# Shaping an antibody interface on ribosomal protein bL17

The surface covered by the binder is a largely helical patch of bacterial large ribosomal subunit protein bL17, where basic side chains and an aspartate lie among small hydrophobic residues. The binder is an antibody Fv, numbered sequentially along each chain, whose residues are labelled heavy or light throughout. All structures and binding effects are computed, and only experiments could confirm them.

Target: MRHRKAGRKFGRRTNPRKNLFRNLAVSLILHERMTTTLAKAKTIQPIVERLVTLAREDTDHHRRLAWAQLGDQRAVAKLFDVIAPRFVGQPGGYTRIYRIGQRRGDGAPLALIEFVA

Starting design: VH: EVQLQESGPSLVKPSQTLSLTCSVTGDSISLHFWSWIRKFPGNKLEYMGYIFDPEMIVYHPSLKSRISITRDTSKNQYYLQLNSVTTEDTATYYCARYGSAYWGQGTSVTVSS VL: DIVLTQSPATLSVTPGDSVSLSCRASQSVGRLNHWYQQKSHESPRLLIKYANRLASGIPSRFSGSGSGTDFTLSINSVETEDFGMYFCQQLRKEPPTFGGGTKLEIK

The predicted pose of the binder on its target:
């Protein structure tokens, strides 16, 4: 493919990597724990922990920032109403990662990531 | 500014279904978690359950077989249905926003023949 | 279910006294404990969030403390409008259950 005008004409594609990590962050917030590869868990951990820090102060501005990151109203509501209030007064350490084995086939390390409270 | 108001019957016969409505103003129900709580005549409070949307609902285990909480975002309302009521369901019923200071005034419901 | 036990069941005091109300959880709830006041014919009023955070609009004579299984609501210099029921709530384990209440009454 292709296309045209001296070399252009596409709709923009969403960055697949950003969508992946957004969807993983949403899943962790909604379910509070999940199994994934160790690499993915380590990548989303700081993302989710920054979101908890943001949500410890519940303002319209902070909710809009969280929505921009998550794109999911249910995840934003759970982050602000349910999860973040558990961590008021705690400056970090909201999640924990456990190694739980290897994926069949390629041997990728698997991990469980969860909120500690 | 956020206000919650319960409405529904004050008298229900045993074995029937109790149905209550919570009307919310000053806030969009699609953005928060919403609860039903009741107070029995002996001044005991029971958390009945909460809803965000149809896929995210939590019920008190003792009520799970006969309780239903639903919402209608177009009316900015959410609802309680409690099936097969008995006189032990006589209570004041409150709607409230989860984890917050926003509570309705409460509505008294008596279950009797 | 996490059971919350409040003590005493009734506390009789004179305005001006300072008092403490106890709430004990059957298992650790961390700091996930709220306190409510309820007067006759009113809805519950949130006083303390997450063990020690004073809710908006609540007088500073109210304070909360504790973590884990033991929580305390303190009222410094009780005023006549403070008489009524006091409930603790845990939010650690769903559903967020309430204690049985303490009645604060005039002596």
């Amino acid at each position: 493919m292709r296309h045209r005008k001296a070399g252009r004409k596409f709709g923009r594609r969403t960055n697949p990597r950003k969508n992946l990590f957004r969807n993983l962050a949403v899943s962790l917030i909604l379910h509070e724990r999940m199994t994934t590869t160790l690499a993915k868990a380590k990548t989303i951990q700081p993302i989710v922990e920054r979101l908890v820090t943001l949500a410890r102060e519940d303002t319209d501005h902070h909710r809009r920032l969280a929505w921009a990151q998550l794109g999911d109203q249910r995840a934003v509501a759970k982050l602000f109403d349910v999860i973040a209030p558990r961590f008021v007064g705690q400056p970090g350490g909201y999640t924990r990662i456990y190694r739980i084995g290897q994926r069949r086939g390629d041997g990728a390390p698997l991990a469980l990531i969860e909120f500690v409270a | 500014e956020v206000q919650l108001q319960e409405s529904g019957p004050s008298l229900v016969k045993p074995s029937q279904t109790l149905s209550l409505t919570c009307s919310v103003t000053g806030d969009s129900i699609s953005l928060h978690f919403w609860s039903w709580i009741r107070k029995f005549p002996g001044n005991k409070l029971e958390y009945m359950g909460y809803i965000f949307d149809p896929e995210m609902i939590v019920y008190h285990p003792s009520l799970k077989s006969r309780i239903s909480i639903t919402r209608d975002t177009s009316k900015n309302q959410y609802y309680l249905q409690l099936n097969s009521v008995t006189t032990e369901d006589t209570a004041t019923y409150y709607c409230a926003r989860y984890g917050s200071a926003y509570w309705g005034q409460g509505t008294s419901v008596t279950v009797s023949s | 279910d996490i059971v919350l036990t409040q003590s005493p069941a009734t506390l009789s005091v004179t305005p001006g006294d300072s008092v403490s109300l106890s709430c004990r959880a059957s298992q650790s709830v961390g700091r996930l404990n709220h306190w409510y006041q309820q007067k006759s014919h009113e809805s519950p009023r949130l006083l303390i969030k997450y063990a020690n955070r004073l809710a908006s609009g609540i007088p500073s004579r109210f304070s909360g403390s504790g973590s884990g299984t033991d929580f305390t609501l303190s009222i410094n210099s009780v005023e006549t409008e403070d008489f009524g029921m006091y409930f603790c709530q845990q939010l650690r384990k769903e559903p967020p259950t309430f204690g049985g209440g303490t009645k604060l009454e005039i002596k």

Initially, heavy Phe33 lies against target Ala77, Lys78, Asp81 and Val82, while heavy Asp53 and Glu55 form salt bridges with target Arg74. The light chain covers target Pro85, Arg86 and Val88.

## Candidate 1

Under heavy Leu31Thr/Met56Phe, the predicted interface becomes neither appreciably stronger nor weaker. The new ring in CDR-H2 reaches target Leu30 in place of Lys78, but both salt bridges to target Arg74 disappear, perhaps cancelling any benefit. Heavy position 31 still only grazes the surface. The starting design is retained.

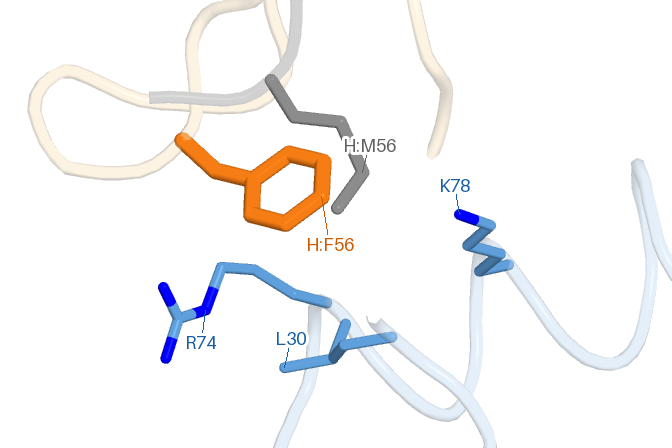
Heavy Met56Phe, with the old side chain gray, the new one orange, and target Leu30, Arg74 and Lys78 blue. The close-ups each come from a single predicted structure, whose polar contacts are dashed; the text counts only contacts that most of the models share.

## Candidate 2

When heavy Leu31Thr/Phe52Tyr/Met56Glu enters the binder, predicted affinity rises. Heavy Glu56 forms a salt bridge with target Lys78, the heavy Thr31 backbone hydrogen-bonds to target Arg63, and heavy Tyr52 preserves the earlier packing. An acid plausibly suits this basic patch, although its contribution is not isolated. This becomes the best design so far.

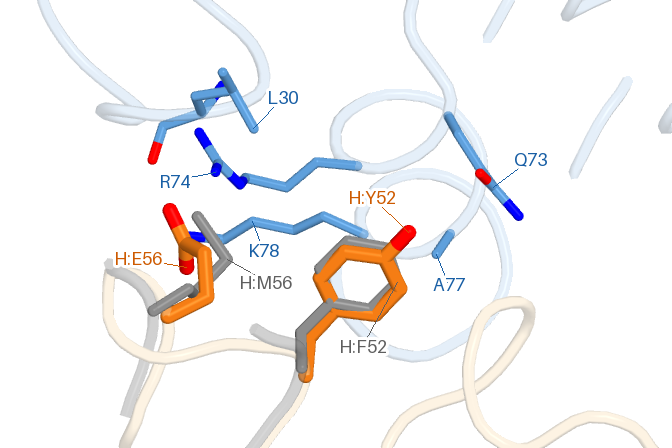
Heavy Phe52Tyr/Met56Glu beside target Leu30, Gln73, Arg74, Ala77 and Lys78.

## Candidate 3

Given heavy Phe33Ile/Glu56Tyr, the candidate is expected to bind less well than the best design so far. The smaller isoleucine in CDR-H1 no longer reaches target Lys78 or Val82, and heavy Tyr56 trades the salt bridge for contact with target Leu30. Either loss could matter, and neither replacement is kept.

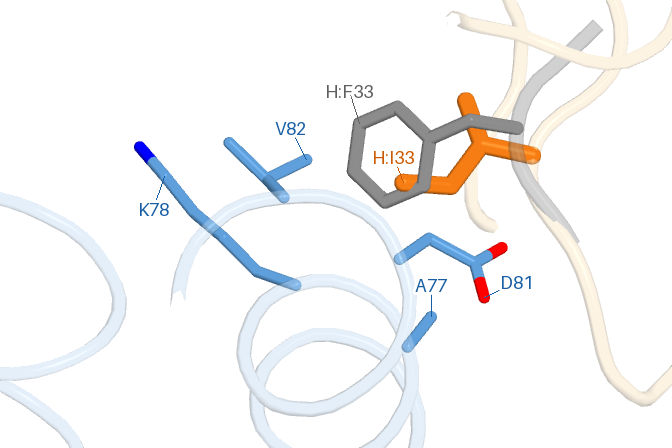
Heavy Phe33Ile beside target Ala77, Lys78, Asp81 and Val82.

## Candidate 4

Under heavy Glu56Phe/Ala101Lys, the modelled interface weakens. Phenylalanine rests against target Leu30, Arg74 and Lys78 but cannot supply a salt bridge. Heavy Lys101 in CDR-H3, like the alanine before it, makes no stable contact, though added positive charge may be unwelcome near a basic surface. Both replacements are dropped.

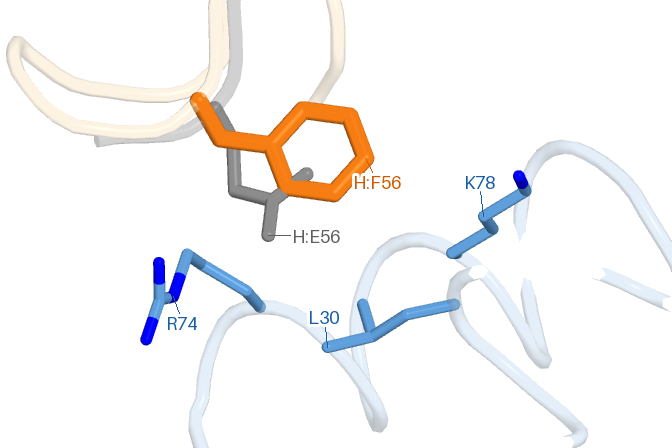
Heavy Glu56Phe near target Leu30, Arg74 and Lys78, with the old binder superposed on the new pose.

## Candidate 5

With heavy Ser30Gly/Thr31Tyr/Tyr50Asn and light Arg92Pro in place, predicted affinity falls sharply. Glycine gives up serine's hydrogen bonds to target Gln73, which heavy Tyr31 now leans against. Heavy position 50 loses a marginal contact with target Val82, and light position 92 moves from target Ala117 to Arg86. Lost hydrogen bonding or altered loop flexibility may be responsible. The candidate is set aside.

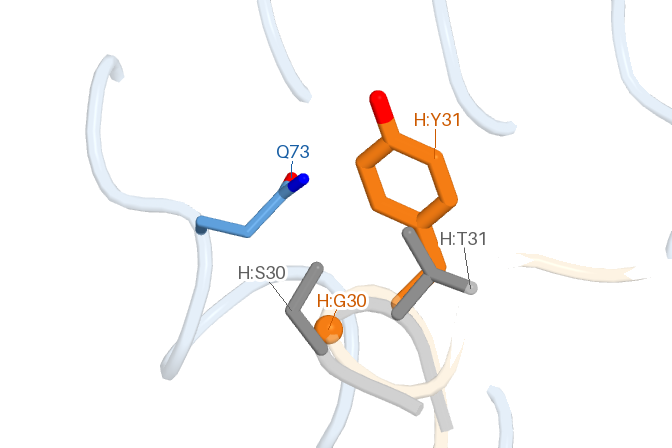
Heavy Ser30Gly/Thr31Tyr beside target Gln73.

## Candidate 6

Given heavy Phe33Thr/Tyr52Phe/Tyr98Ser, binding is expected to fall far short of the best design so far. No reliable pose emerges, so new contacts cannot be described. The rings at heavy 33 and 98 both covered target Asp81 and Val82, and small polar substitutes probably leave that surface poorly filled. Nothing is carried forward.

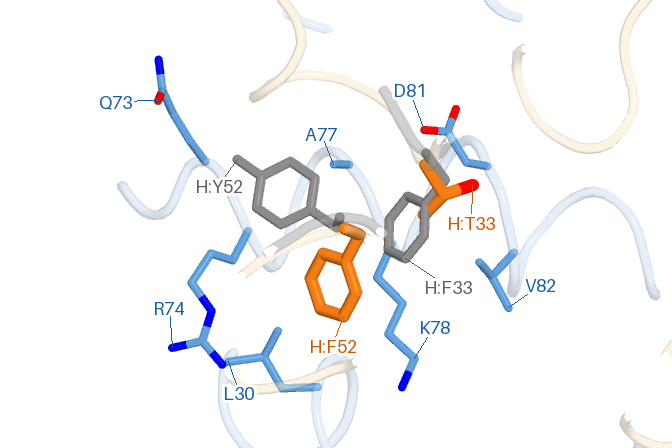
Heavy Phe33Thr/Tyr52Phe with target residues including Arg74, Ala77, Asp81 and Val82.

## Candidate 7

Under heavy Asp53Tyr and light Arg92Lys, the computed interface becomes much weaker. Tyrosine abandons the salt bridge to target Arg74 for packing against Gln73, and light Lys92 only brushes target Ala117. The pose shifts, and heavy Glu56 loses its bridge to target Lys78, suggesting that charge pairing helps position CDR-H2 in this design. Candidate 2 stands.

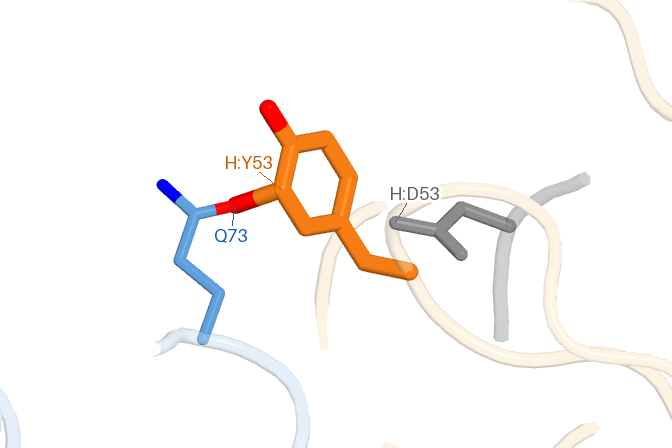
Heavy Asp53Tyr near target Gln73, with the old binder superposed on the new pose.

## Candidate 8

When heavy Tyr98Lys and light Gly30Arg are introduced, predicted affinity rises. The CDR-H3 lysine retains tyrosine's contact with target Val82 and hydrogen-bonds to the target Asp81 backbone. In CDR-L1, where glycine made no lasting contact, arginine bonds to target Gln90 and the Ala117 backbone. Long hydrogen-bond donors seem able to reach acceptors here, though either replacement could account for the gain. Both join the best design so far.

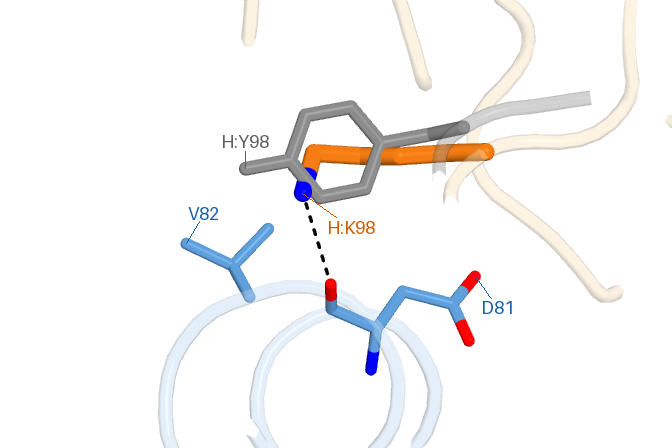
Heavy Tyr98Lys beside target Asp81 and Val82.

## Candidate 9

Given heavy Thr31Ile/Phe33Val/Asp53Ser and light Leu32Asp, the candidate is expected to bind far less well than the best design so far. Its placement on the target is uncertain. It lacks the heavy Phe33 ring, an acidic partner for target Arg74 and the leucine against target Arg86, any of which might explain the decline. It is discarded.

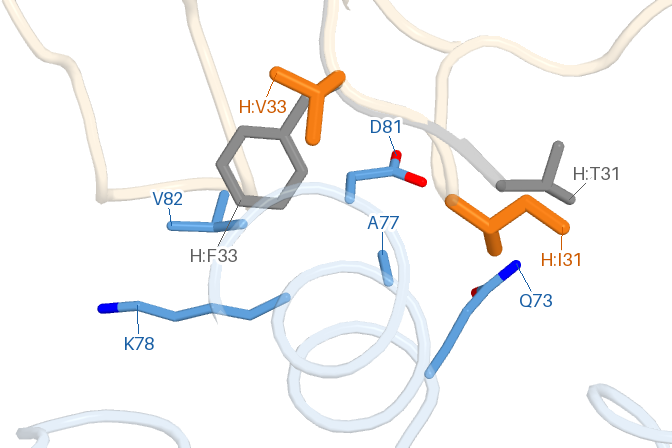
Heavy Thr31Ile/Phe33Val, superposed on the earlier pose, near target Gln73, Ala77, Lys78, Asp81 and Val82.

## Candidate 10

Under heavy Lys98Thr and light Leu32Ile/Arg53Asn/Arg92Leu, the predicted interface weakens greatly. Threonine appears too short to preserve the bond to the target Asp81 backbone, and light position 53 loses its faint contacts with target Arg56 and Val88. Light Ile32 and Leu92 both meet target Arg86, apparently without compensating. Candidate 8 is retained.

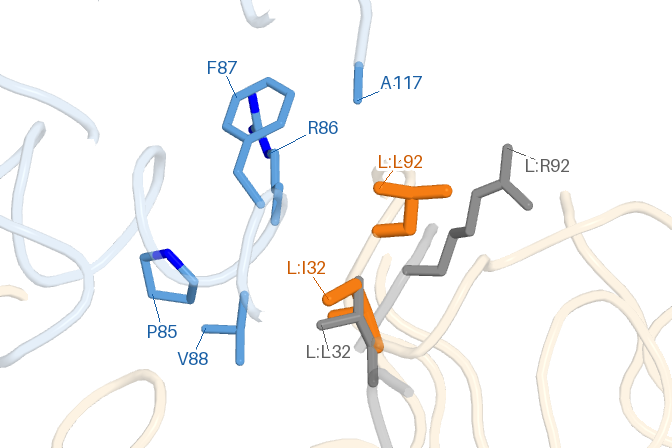
Light Leu32Ile/Arg92Leu near target Pro85, Arg86, Phe87, Val88 and Ala117.

## Candidate 11

With heavy Phe33Tyr/Glu56Phe and light Arg31Leu/Leu91Ile installed, computed affinity rises. Heavy Tyr33 keeps all of phenylalanine's contacts, while heavy Phe56 settles against target Leu30. Light Leu31 and Ile91 newly skim target Gly89 and Pro85, respectively. The salt bridges from heavy 53 and 56 vanish, so the contacts do not readily explain the gain, though hydrophobic packing or removal of a positive charge may contribute. This becomes the best design so far.

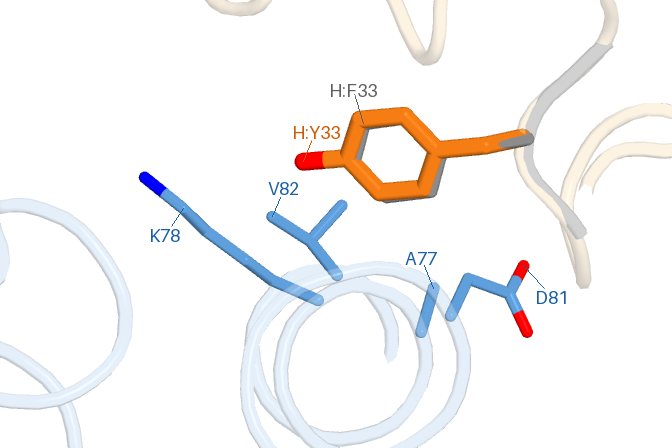
Heavy Phe33Tyr beside target Ala77, Lys78, Asp81 and Val82.

## Candidate 12

Given heavy Glu55Lys/Phe56Leu and light Arg30Ile/Ile91Arg, binding is expected to trail the best design so far by a wide margin. Charge reversal at heavy 55 removes the salt bridge to target Arg74, and heavy Leu56 scarcely reaches target Leu30. Light Ile30 loses the hydrogen bond to target Gln90, while light Arg91 finds no steady partner. These losses probably accumulate, and no replacement is kept.

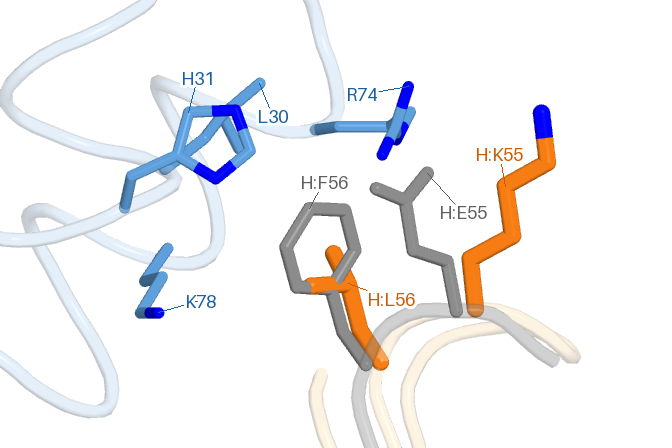
Heavy Glu55Lys/Phe56Leu near target Leu30, His31, Arg74 and Lys78.

## Candidate 13

Under heavy Tyr33Lys/Phe56Met and light Leu31Phe, the modelled interface becomes far weaker. No dependable pose is available to interpret. One plausible cause is that lysine removes the broad aromatic contact at heavy 33 and would bring positive charge close to target Lys78. The candidate is set aside.

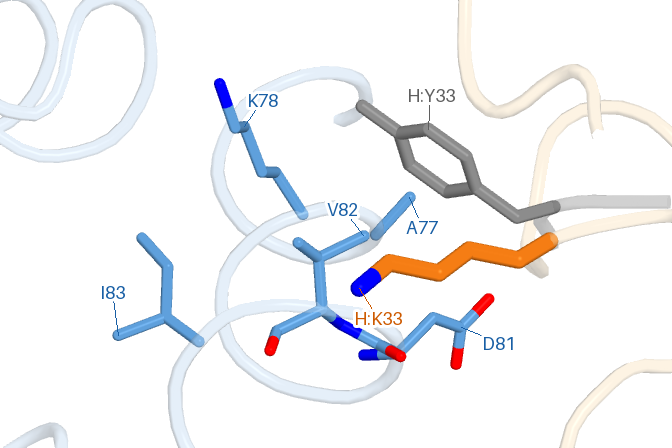
Heavy Tyr33Lys, superposed on the earlier pose, near target Ala77, Lys78, Asp81, Val82 and Ile83.

## Candidate 14

When heavy Thr31Val/Lys98Phe enters the binder, predicted affinity falls. Valine touches target Gln73, but the backbone bond to target Arg63 is gone. Phenylalanine covers target Asp81 and Val82 without lysine's hydrogen bond. Packing seems an inadequate substitute, even with new hydrogen bonds from heavy His32 and light Arg30. Neither replacement is adopted.

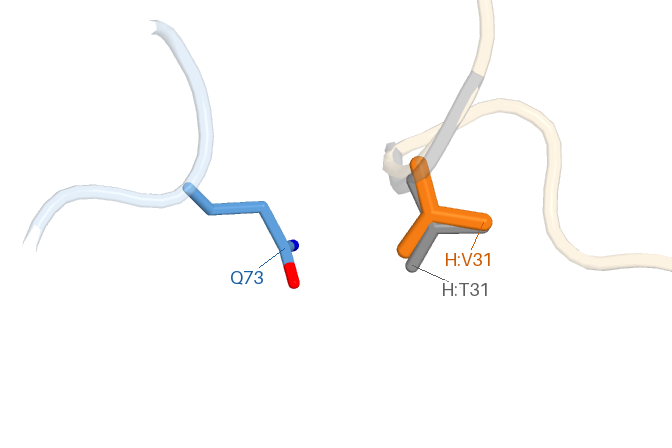
Heavy Thr31Val beside target Gln73.

## Candidate 15

Given heavy Lys98Arg and light Leu32Val/Tyr50Phe, binding is expected to fall short of the best design so far. Arginine maintains the bond to the target Asp81 backbone, and both light replacements add contact with target Pro85. Heavy Thr31 loses its bond to target Arg63, but the contacts otherwise offer little explanation. The replacements are dropped.

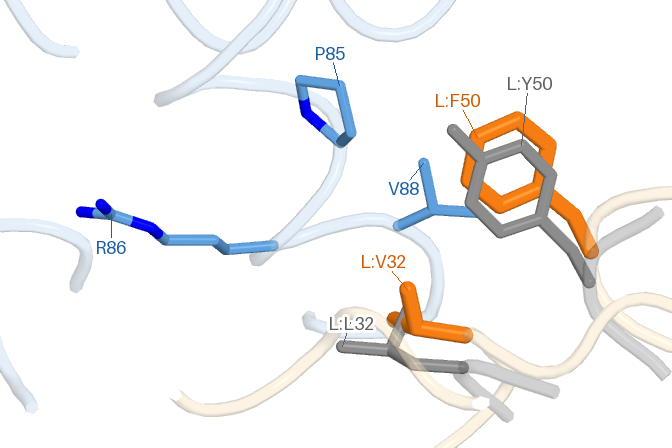
Light Leu32Val/Tyr50Phe beside target Pro85, Arg86 and Val88.

## Candidate 16

Under light Leu32Gly/Tyr50Leu, the predicted interface weakens greatly. Glycine has no side chain to lay against target Arg86, whereas the CDR-L2 leucine still meets target Val88. The vacated space may be costly, although the bond from heavy Thr31 to target Arg63 also disappears. This candidate is not kept.

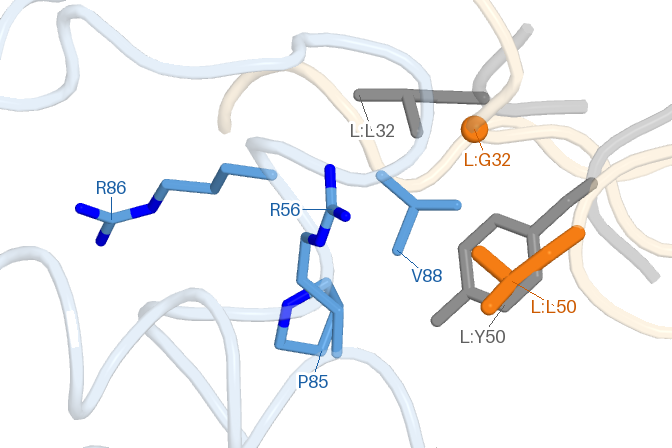
Light Leu32Gly/Tyr50Leu near target Arg56, Pro85, Arg86 and Val88.

## The resulting design

Candidate 11 is the best overall and is predicted to bind far better than the starting design. It carries heavy Leu31Thr/Phe33Tyr/Phe52Tyr/Met56Phe/Tyr98Lys and light Gly30Arg/Arg31Leu/Leu91Ile.

Final design: VH: EVQLQESGPSLVKPSQTLSLTCSVTGDSISTHYWSWIRKFPGNKLEYMGYIYDPEFIVYHPSLKSRISITRDTSKNQYYLQLNSVTTEDTATYYCARKGSAYWGQGTSVTVSS VL: DIVLTQSPATLSVTPGDSVSLSCRASQSVRLLNHWYQQKSHESPRLLIKYANRLASGIPSRFSGSGSGTDFTLSINSVETEDFGMYFCQQIRKEPPTFGGGTKLEIK

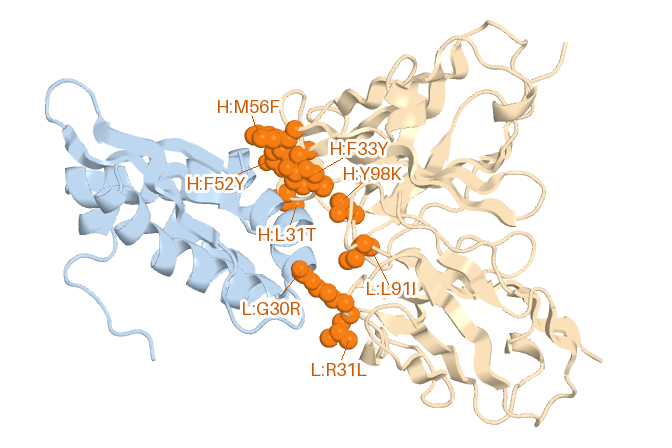
The whole final complex, with the target pale blue, the binder pale orange and side chains that differ from the start as orange spheres.

## What bL17 asks of a binder

Because every candidate combines replacements, preferences at single positions remain inferences. The predictions favor phenylalanine or tyrosine at heavy 33, spanning target Ala77, Lys78, Asp81 and Val82, with another ring at heavy 52 and an acid at heavy 55 facing target Arg74. Heavy 56 depends on context: glutamate can pair with target Lys78, while phenylalanine reaches target Leu30 and appears in candidates with higher, lower and unchanged predicted affinity.

Around this core, the predictions favor threonine at heavy 31, whose backbone bonds to target Arg63, lysine at heavy 98 for the target Asp81 backbone, and arginine at light 30 for target Gln90. Light Leu32 and Tyr50 provide bulk against target Arg86 and Val88. The same predictions argue against removing the ring at heavy 33, shrinking light 32, or replacing the acids facing target Arg74 with neutral or basic side chains.